# Varying a minibinder against a MarR family regulator

The target was a DNA-binding transcriptional regulator of the MarR family, from Actinomycetes, and the starting design was a minibinder of 65 residues folded into three helices.

Target sequence: MGAVDPSREQATAPAGEAPLASLAELFEAVFERGRDVSPRPLSVSQLRAVVALDHHDGVNLRELAEQLHSTPPLVSRLCDRLEAVGFLERLPSARSRRELTLRLSDRGRAYLRDLRARRREHVETLLAKMSPAGRAALAAGLREYRDLADGESAGMP

Starting design: MTEEERRQLEEAAEKLLDGWIALEKGEIDAEEFLRIAEELRAQYPAPVSQYLLDFYFVLAALSRQ

A model of the two together, with the target as the first chain:
Amino acid sequence: MGAVDPSREQATAPAGEAPLASLAELFEAVFERGRDVSPRPLSVSQLRAVVALDHHDGVNLRELAEQLHSTPPLVSRLCDRLEAVGFLERLPSARSRRELTLRLSDRGRAYLRDLRARRREHVETLLAKMSPAGRAALAAGLREYRDLADGESAGMP
Amino acid sequence: MTEEERRQLEEAAEKLLDGWIALEKGEIDAEEFLRIAEELRAQYPAPVSQYLLDFYFVLAALSRQ
């Protein structure tokens, strides 16, 4: 058997409506439509900021802008909007009297908690609508995917 | 989603799948699987963290059948 085909890297899928080329594309296709399950959804930029603050309580504006891959002026306006709706607080910094510490308020944390619960419910509702055979096929497919990917990283120097 | 965000999501999802397979084999319990998911979620910004949570909810629900 020639040099070959069992180890052939799958070609990049063609653009457009071609088959999904990766797990990330599947997530985008499946979960993008359900991302706005909150009765009062944040914009994409607002949600990114809220999540970043949940991960890193007590950052300054420059640090938050770096985490968001944005600029301090743009992030400052985003923070103004979040503060206006009560999701963000600006507090004196223990590190510097000239800087403010940004953090998520109790209302902002409650928003995230509620969003996560609604996303969980959405997922569980979709799975409950699937047939048992469909759920079993999904689980089997995920196991096969990981077995193939694991063999690639572990077995392929 | 940007190309970098896609790579991050794929990396995190593979680690989460490792945890899920360990859960299915009985090598870890549901509490440990949750800790793995939370540690992964904390490492990535939105939207990667959001999609990762959705994936965790899928995997956890599949295991609770």
């Amino acid at each position: 058997m020639g040099a070959v085909d069992p180890s052939r890297e799958q070609a990049t899928a063609p653009a457009g409506e071609a088959p999904l080329a990766s797990l990330a594309e599947l997530f985008e296709a499946v979960f993008e439509r359900g991302r706005d399950v909150s009765p009062r959804p944040l914009s994409v930029s607002q949600l990114r900021a809220v999540v970043a603050l949940d991960h890193h309580d007590g950052v300054n504006l420059r640090e938050l802008a770096e985490q968001l891959h944005s600029t301090p002026p743009l992030v400052s306006r985003l923070c103004d909007r979040l503060e206006a709706v009560g999701f963000l607080e600006r507090l004196p910094s223990a590190r510097s009297r000239r800087e403010l510490t940004l953090r998520l308020s109790d209302r902002g944390r409650a928003y995230l908690r509620d969003l996560r619960a609604r996303r969980r419910e959405h997922v569980e509702t979709l799975l409950a609508k699937m047939s048992p055979a469909g759920r079993a096929a999904l689980a089997a497919g995920l196991r096969e995917y990981r077995d193939l990917a694991d063999g690639e990283s572990a077995g392929m120097p | 989603m940007t190309e970098e965000e896609r790579r991050q999501l794929e990396e995190a999802a593979e680690k989460l799948l490792d945890g899920w397979i360990a859960l299915e084999k009985g090598e870890i319990d549901a509490e440990e699987f949750l800790r793995i998911a939370e540690e992964l979620r904390a490492q990535y910004p939105a939207p990667v963290s959001q999609y990762l949570l959705d994936f965790y909810f899928v995997l956890a629900a599949l295991s609770r059948q």

The binder met the target mainly through its first and third helices. Helix 1 ran from the target's Ala24 and Phe27 toward the helix bearing Leu142, Tyr145 and Arg146. Helix 3 lay across a mixed target surface, where hydrophobic Phe31, Val51 and Val123 sat among the positive charges of Arg48, Arg116 and Arg119.

Each trial made one substitution in the best design so far, called the reference. All structures and outcomes here were computed, and none was confirmed by experiment.

## Trial 1: Q50E

The binder's Gln50, on helix 3, rested against the target's Leu47. As far as predicted binding went, Q50E was beneficial, and the variant became the reference.

Glu50 formed salt bridges with the target's Arg116 and Arg119 and packed against Phe31 and Val51. Glutamate is close to glutamine in size, so the likely gain was a negative charge placed beside the arginines. It apparently outweighed contacts lost by the binder's Arg6 and Tyr51.

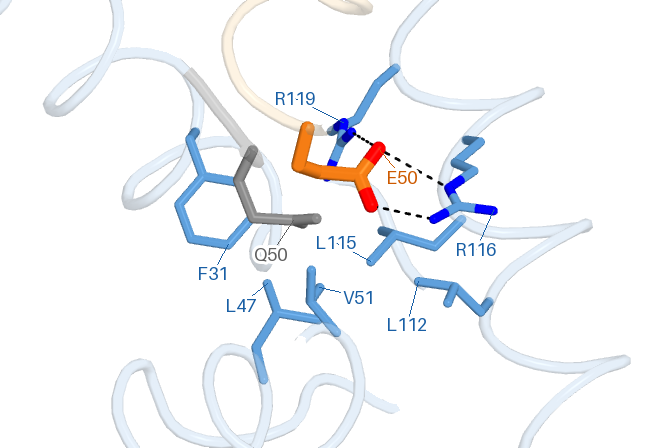
Q50E, with the old side chain in gray, the new one in orange and target residues in blue, including Leu47, Arg116 and Arg119. Only one of the repeated predictions is pictured each time, with dashes for its possible hydrogen bonds; the text follows the consensus of the predictions, so the two can differ.

## Trial 2: E50A

E50A cut the binder's new glutamate, with its bridges to the target's Arg116 and Arg119, back to a methyl group. Predicted affinity fell sharply, and Glu50 stayed.

Ala50 made no lasting contact with the target. Losing charge and packing together probably explained the size of the drop.

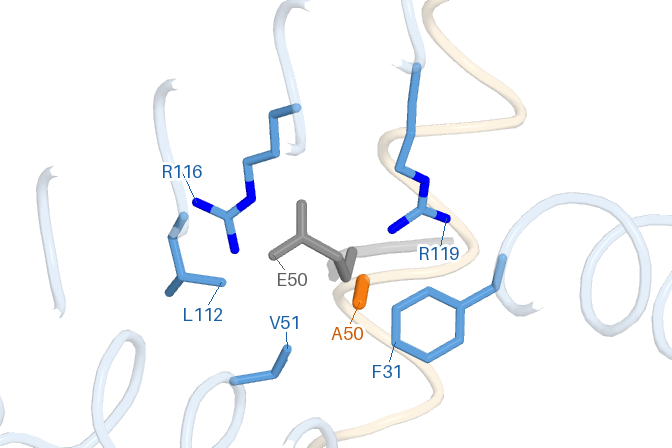
E50A beside the target's Phe31, Val51, Arg116 and Arg119.

## Trial 3: Y51D

Next along helix 3, Tyr51 lay against the target's Glu28 and Phe31. The effect of Y51D on modelled binding was strongly detrimental, so the tyrosine was retained.

The variant could not be placed reliably on the target, leaving no new contacts to interpret. Plausibly, aspartate both gave up the ring's packing and brought a like charge toward the target's Glu28.

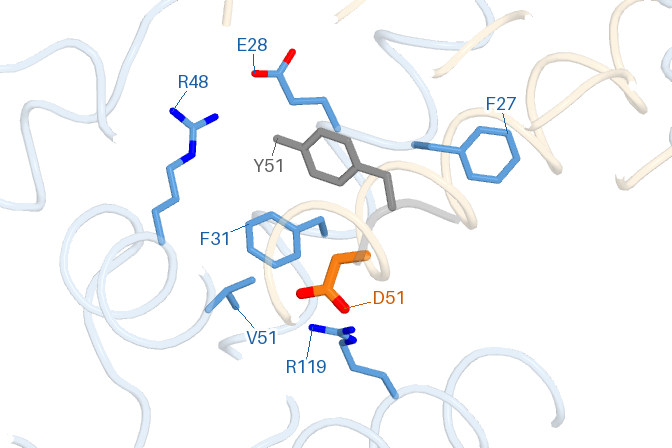
Y51D overlaid on the reference pose, near the target's Phe27, Glu28 and Phe31.

## Trial 4: D18A

On helix 1, the binder's Asp18 formed a salt bridge with the target's Arg146. For computed binding, D18A was about neutral, and the reference did not change.

Ala18 only grazed that arginine. The bridge may have been worth little because charged groups must give up favorable interactions with water in order to pair.

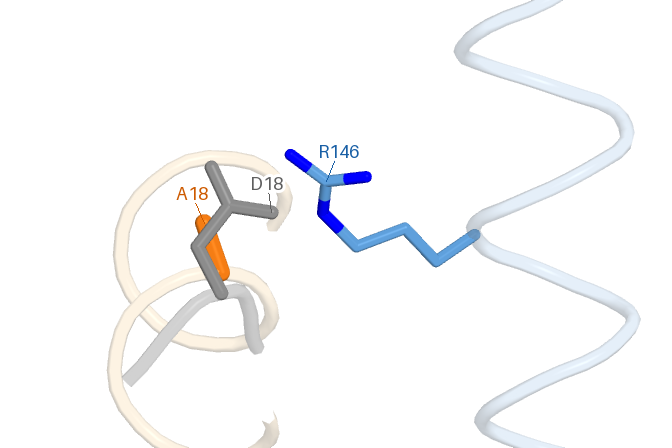
D18A next to the target's Arg146.

## Trial 5: E50Y

E50Y put an aromatic ring where the binder's Glu50 touched the target's Phe31 and Val51 and paired with Arg116 and Arg119. Expected affinity decreased, and the glutamate was kept.

Tyr50 still packed against the target's Val51 and Arg119 but formed no salt bridges. This suggested that bulk could not stand in for charge at this position.

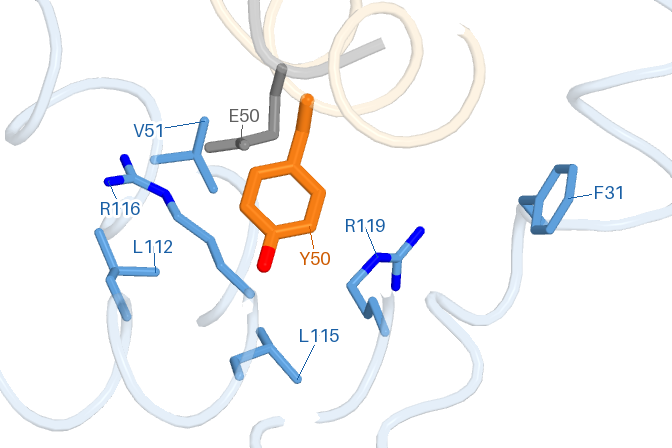
E50Y among the target's Phe31, Val51, Arg116 and Arg119.

## Trial 6: F57E

The binder's Phe57, on helix 3, lay over the target's Arg119, Arg120 and Val123. F57E had a detrimental effect on predicted binding and was not carried forward.

Of those partners, Glu57 kept only Arg120, and it made no salt bridge. Arginine has a hydrocarbon stem as well as a charged tip, and those stems, together with the valine, probably offered a surface better suited to a ring than to an acid.

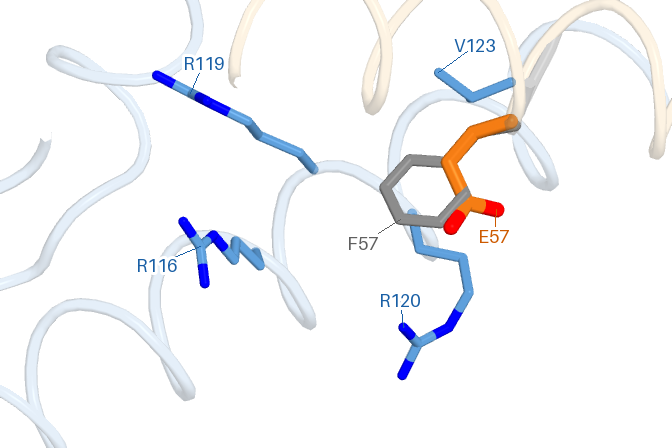
F57E against the target's Arg119, Arg120 and Val123.

## Trial 7: M1Q

At the binder's N-terminus, Met1 touched the target's Glu28 and made a backbone hydrogen bond to it. In terms of modelled binding, M1Q was neutral, so methionine remained.

Gln1 lay against the target's His69 instead. A chain end that could change partners with so little consequence was probably not an anchor.

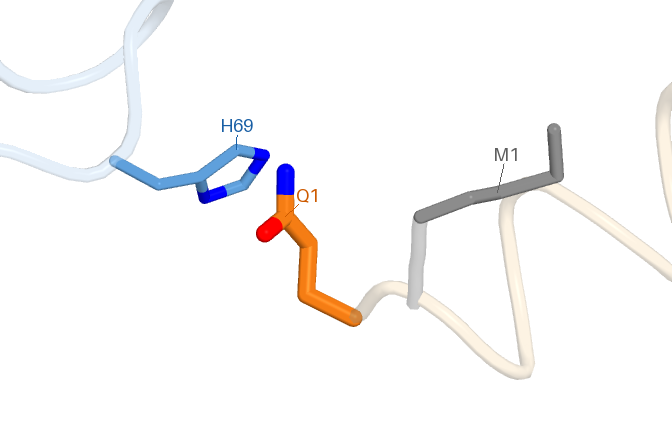
M1Q near the target's His69, with the earlier binder overlaid on the new pose.

## Trial 8: E14L

The binder's Glu14, on helix 1, leaned on the target's Arg146 and made a backbone hydrogen bond to it. With E14L, predicted affinity increased, and the substitution joined Q50E in the reference.

Leu14 preserved those contacts and also reached the target's Tyr145 and Ala149. The glutamate had formed no salt bridge here, so exchanging it for a hydrophobic side chain likely cost little while covering more nonpolar surface.

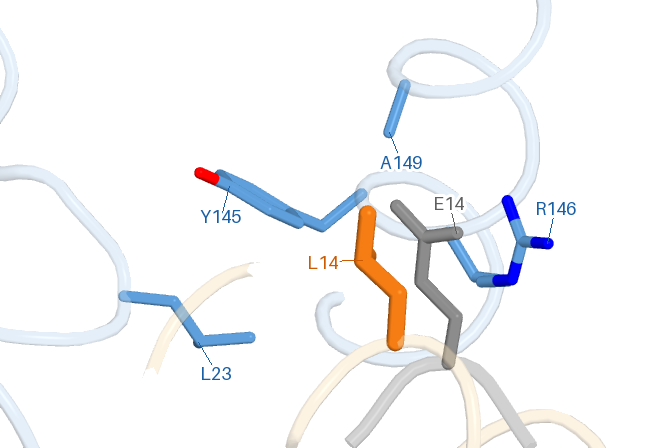
E14L beside the target's Tyr145, Arg146 and Ala149.

## Trial 9: A13M

The neighboring binder residue, Ala13, touched the target's Leu23. The effect of A13M on computed binding was neutral, and alanine stayed.

Met13 extended to the target's Ala24 and Phe27 as well, while the binder's Glu10 gained hydrogen bonds to the target backbone. The contacts alone did not explain why no benefit followed.

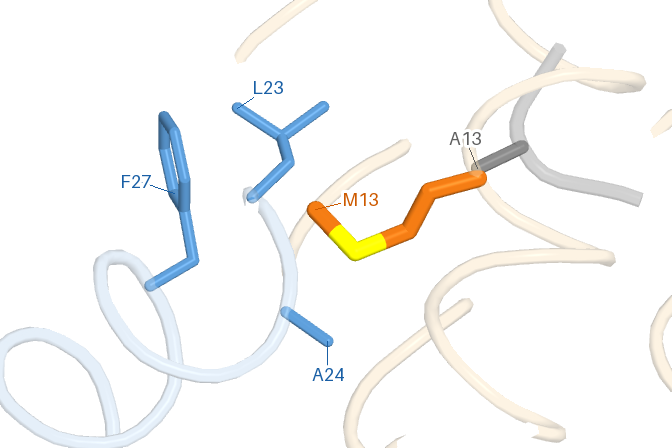
A13M facing the target's Leu23, Ala24 and Phe27.

## Trial 10: E5D

Early in helix 1, the binder's Glu5 formed a salt bridge with the target's Arg48. As far as predicted binding went, shortening it through E5D was neutral, and the reference stood.

Asp5 kept the charge but had no stable partner on the target. As with the binder's Asp18, the bridge appeared dispensable.

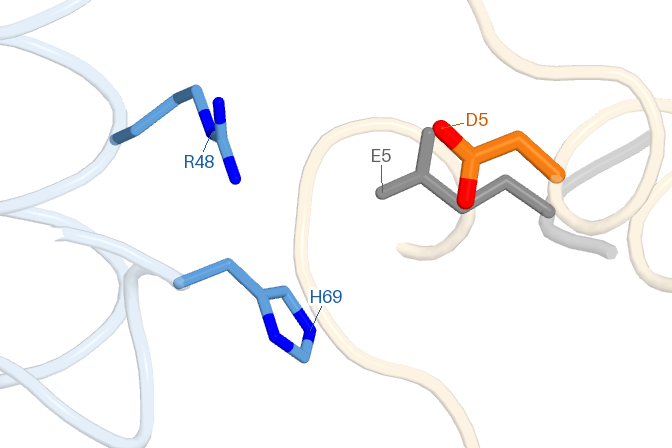
E5D with the target's Arg48 and His69.

## Trial 11: E50N

E50N placed a shorter, uncharged amide where the binder's Glu50 paired with the target's Arg116 and Arg119. Modelled affinity decreased, so Glu50 was again retained.

Asn50 merely brushed the target's Val51. Glutamine, alanine, tyrosine and asparagine had now all fared worse than glutamate, pointing to a need for negative charge within reach of the arginines.

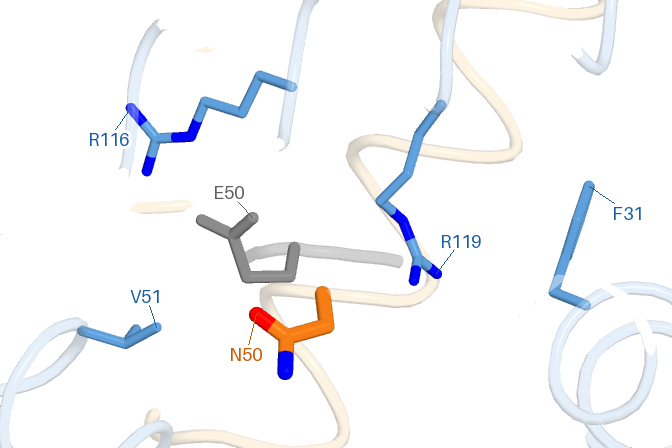
E50N near the target's Val51, Arg116 and Arg119.

## Trial 12: L14W

The binder's Leu14 sat against the target's Tyr145, Arg146 and Ala149. Enlarging it through L14W had an unfavorable effect on predicted binding, and leucine was kept.

Trp14 touched the target's Arg146, Ala149 and Asp150, but lost the contact with Tyr145 and the backbone hydrogen bond. The binder's Phe55 also came away from the target's Leu142. The patch seemed to suit a medium-sized hydrophobic residue better than either an acid or a bulky indole.

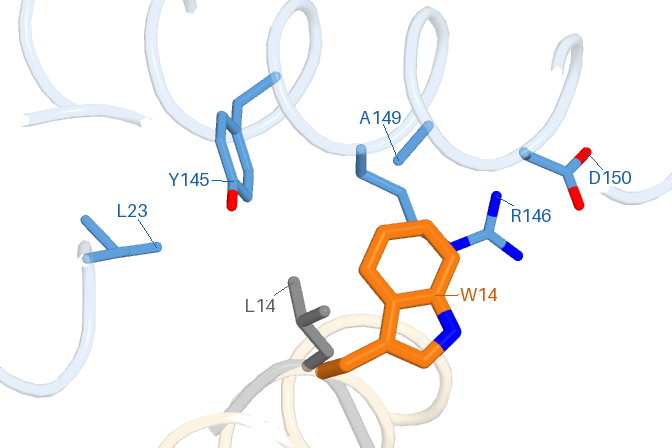
L14W alongside the target's Tyr145, Arg146, Ala149 and Asp150.

## Trial 13: L34R

Leu34, on the binder's helix 2, had no persistent contact with the target. For modelled binding, L34R was neutral, and it was not adopted.

Arg34 likewise stayed clear of the target, which probably explained why so large a chemical change mattered so little.

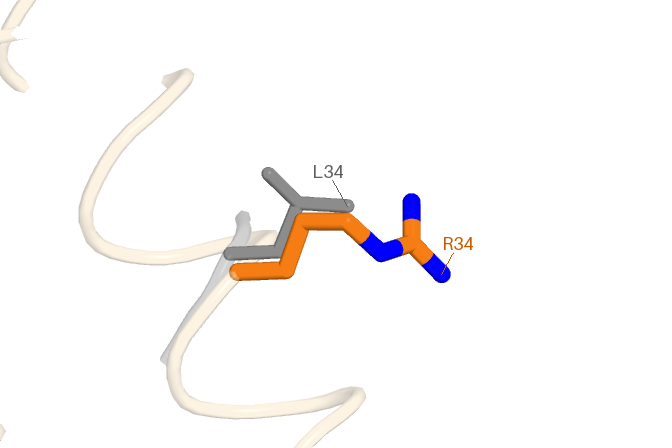
L34R on the binder, with no target residue close enough to draw.

## Trial 14: D54N

On helix 3, the binder's Asp54 packed against the target's Phe31 and Arg119 and formed a salt bridge with the latter. After D54N, expected affinity stayed about where it was, and aspartate remained.

Asn54 lost the bridge but still touched the target's Phe31 and gained a hydrogen bond to Glu28. One polar interaction may have compensated for the other, although contacts along the binder's helix 1 shifted too.

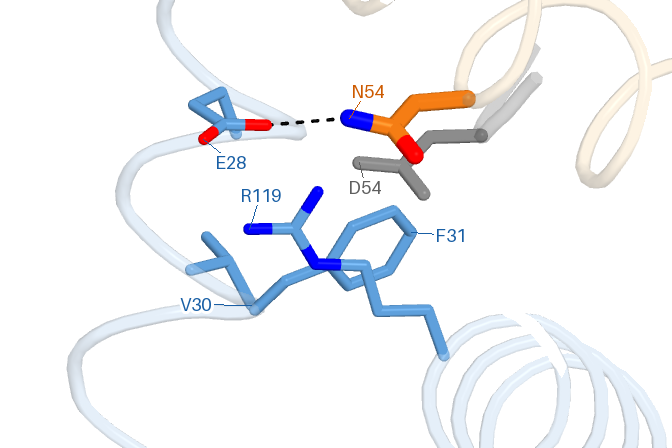
D54N among the target's Glu28, Val30, Phe31 and Arg119.

## Trial 15: L17Y

The binder's Leu17, on helix 1, rested on the target's Arg146. The effect of L17Y on computed binding was detrimental, leaving the reference unchanged.

Tyr17 added a contact with the target's Leu142, but along the same binder helix, Arg6 and Ala13 lost packing and Leu14 lost its backbone hydrogen bond. The larger ring may have nudged the helix into a less favorable position.

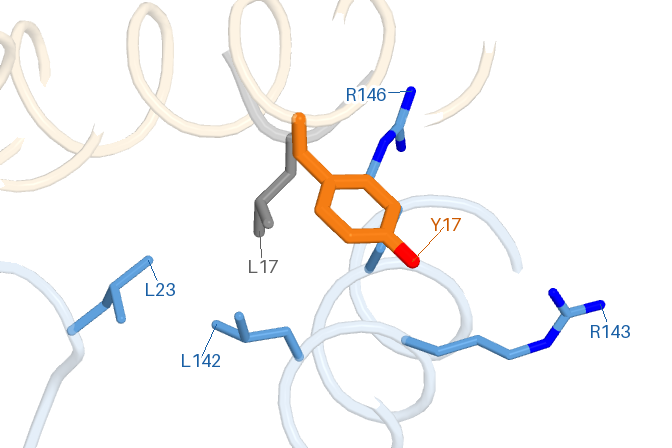
L17Y next to the target's Leu142 and Arg146.

## Trial 16: P47I

Near the start of helix 3, the binder's Pro47 made only glancing contact with the target's Arg48. As far as predicted binding went, P47I was beneficial, and it entered the reference.

Ile47 packed against the target's Phe31 and Arg48. Nearby, the binder's Ala46 gained contacts with the target's Ala52 and His55, and the binder's Tyr44 made a backbone hydrogen bond to that histidine. The branched side chain probably filled space that proline had left open and helped this end of the helix settle.

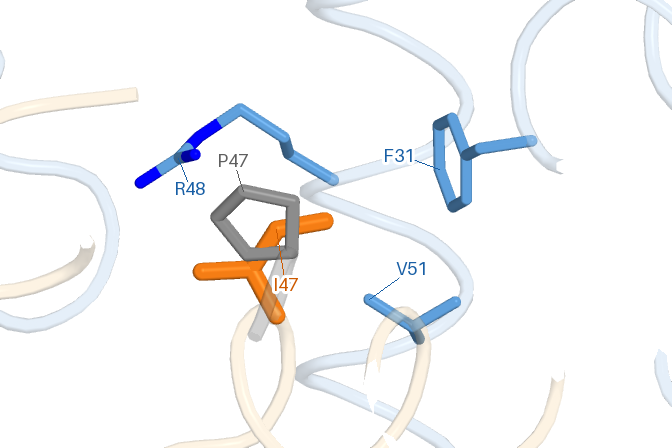
P47I beside the target's Phe31, Arg48 and Val51.

## Trial 17: D18E

D18E lengthened the binder's Asp18, which lay against the target's Arg146 and formed a salt bridge with it. Predicted affinity held roughly steady, and aspartate stayed.

Glu18 made the same contacts. Together with the alanine variant, this suggested a position tolerant of changes in both length and charge.

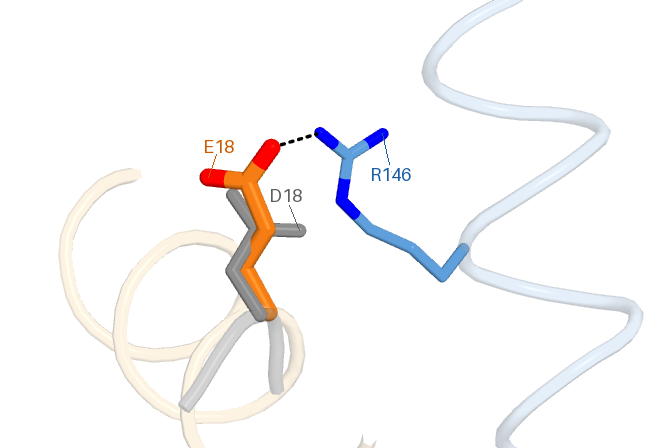
D18E with the target's Arg146.

## The resulting design

The best design overall carried Q50E, E14L and P47I. Its predicted binding was far better than that of the start, and its interface was modelled with confidence.

Final design: MTEEERRQLEEAALKLLDGWIALEKGEIDAEEFLRIAEELRAQYPAIVSEYLLDFYFVLAALSRQ

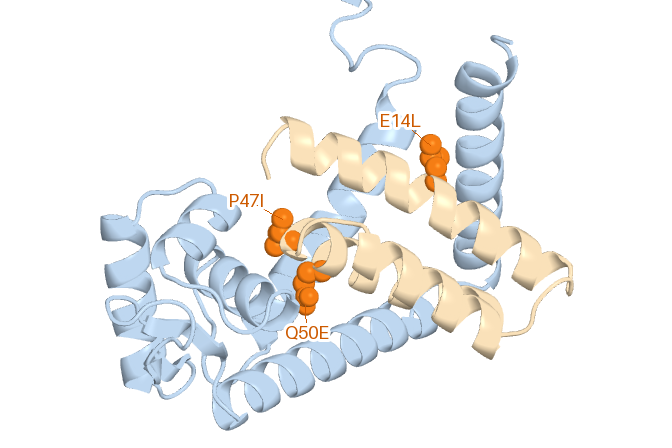
The whole final complex, with the target in pale blue, the binder in pale orange and the side chains from E14L, P47I and Q50E as orange spheres.

## What this target wants from a binder

On the binder's helix 3, the predictions favored glutamate at position 50, paired with the target's Arg116 and Arg119, over every uncharged residue tried. Around it they favored side chains that pack: isoleucine at 47 against the target's Phe31 and Arg48, tyrosine at 51 against Glu28 and Phe31, and phenylalanine at 57 over Arg119, Arg120 and Val123. On helix 1, they favored leucines at 14 and 17, facing the patch around the target's Arg146.

Binder positions 1, 5, 13, 18, 34 and 54 tolerated the substitutions tried, even where a salt bridge disappeared. The changes to avoid, according to the predictions, were removing the charge at 50, replacing the rings at 51 or 57 with acids, and putting large aromatics in place of the leucines at 14 and 17.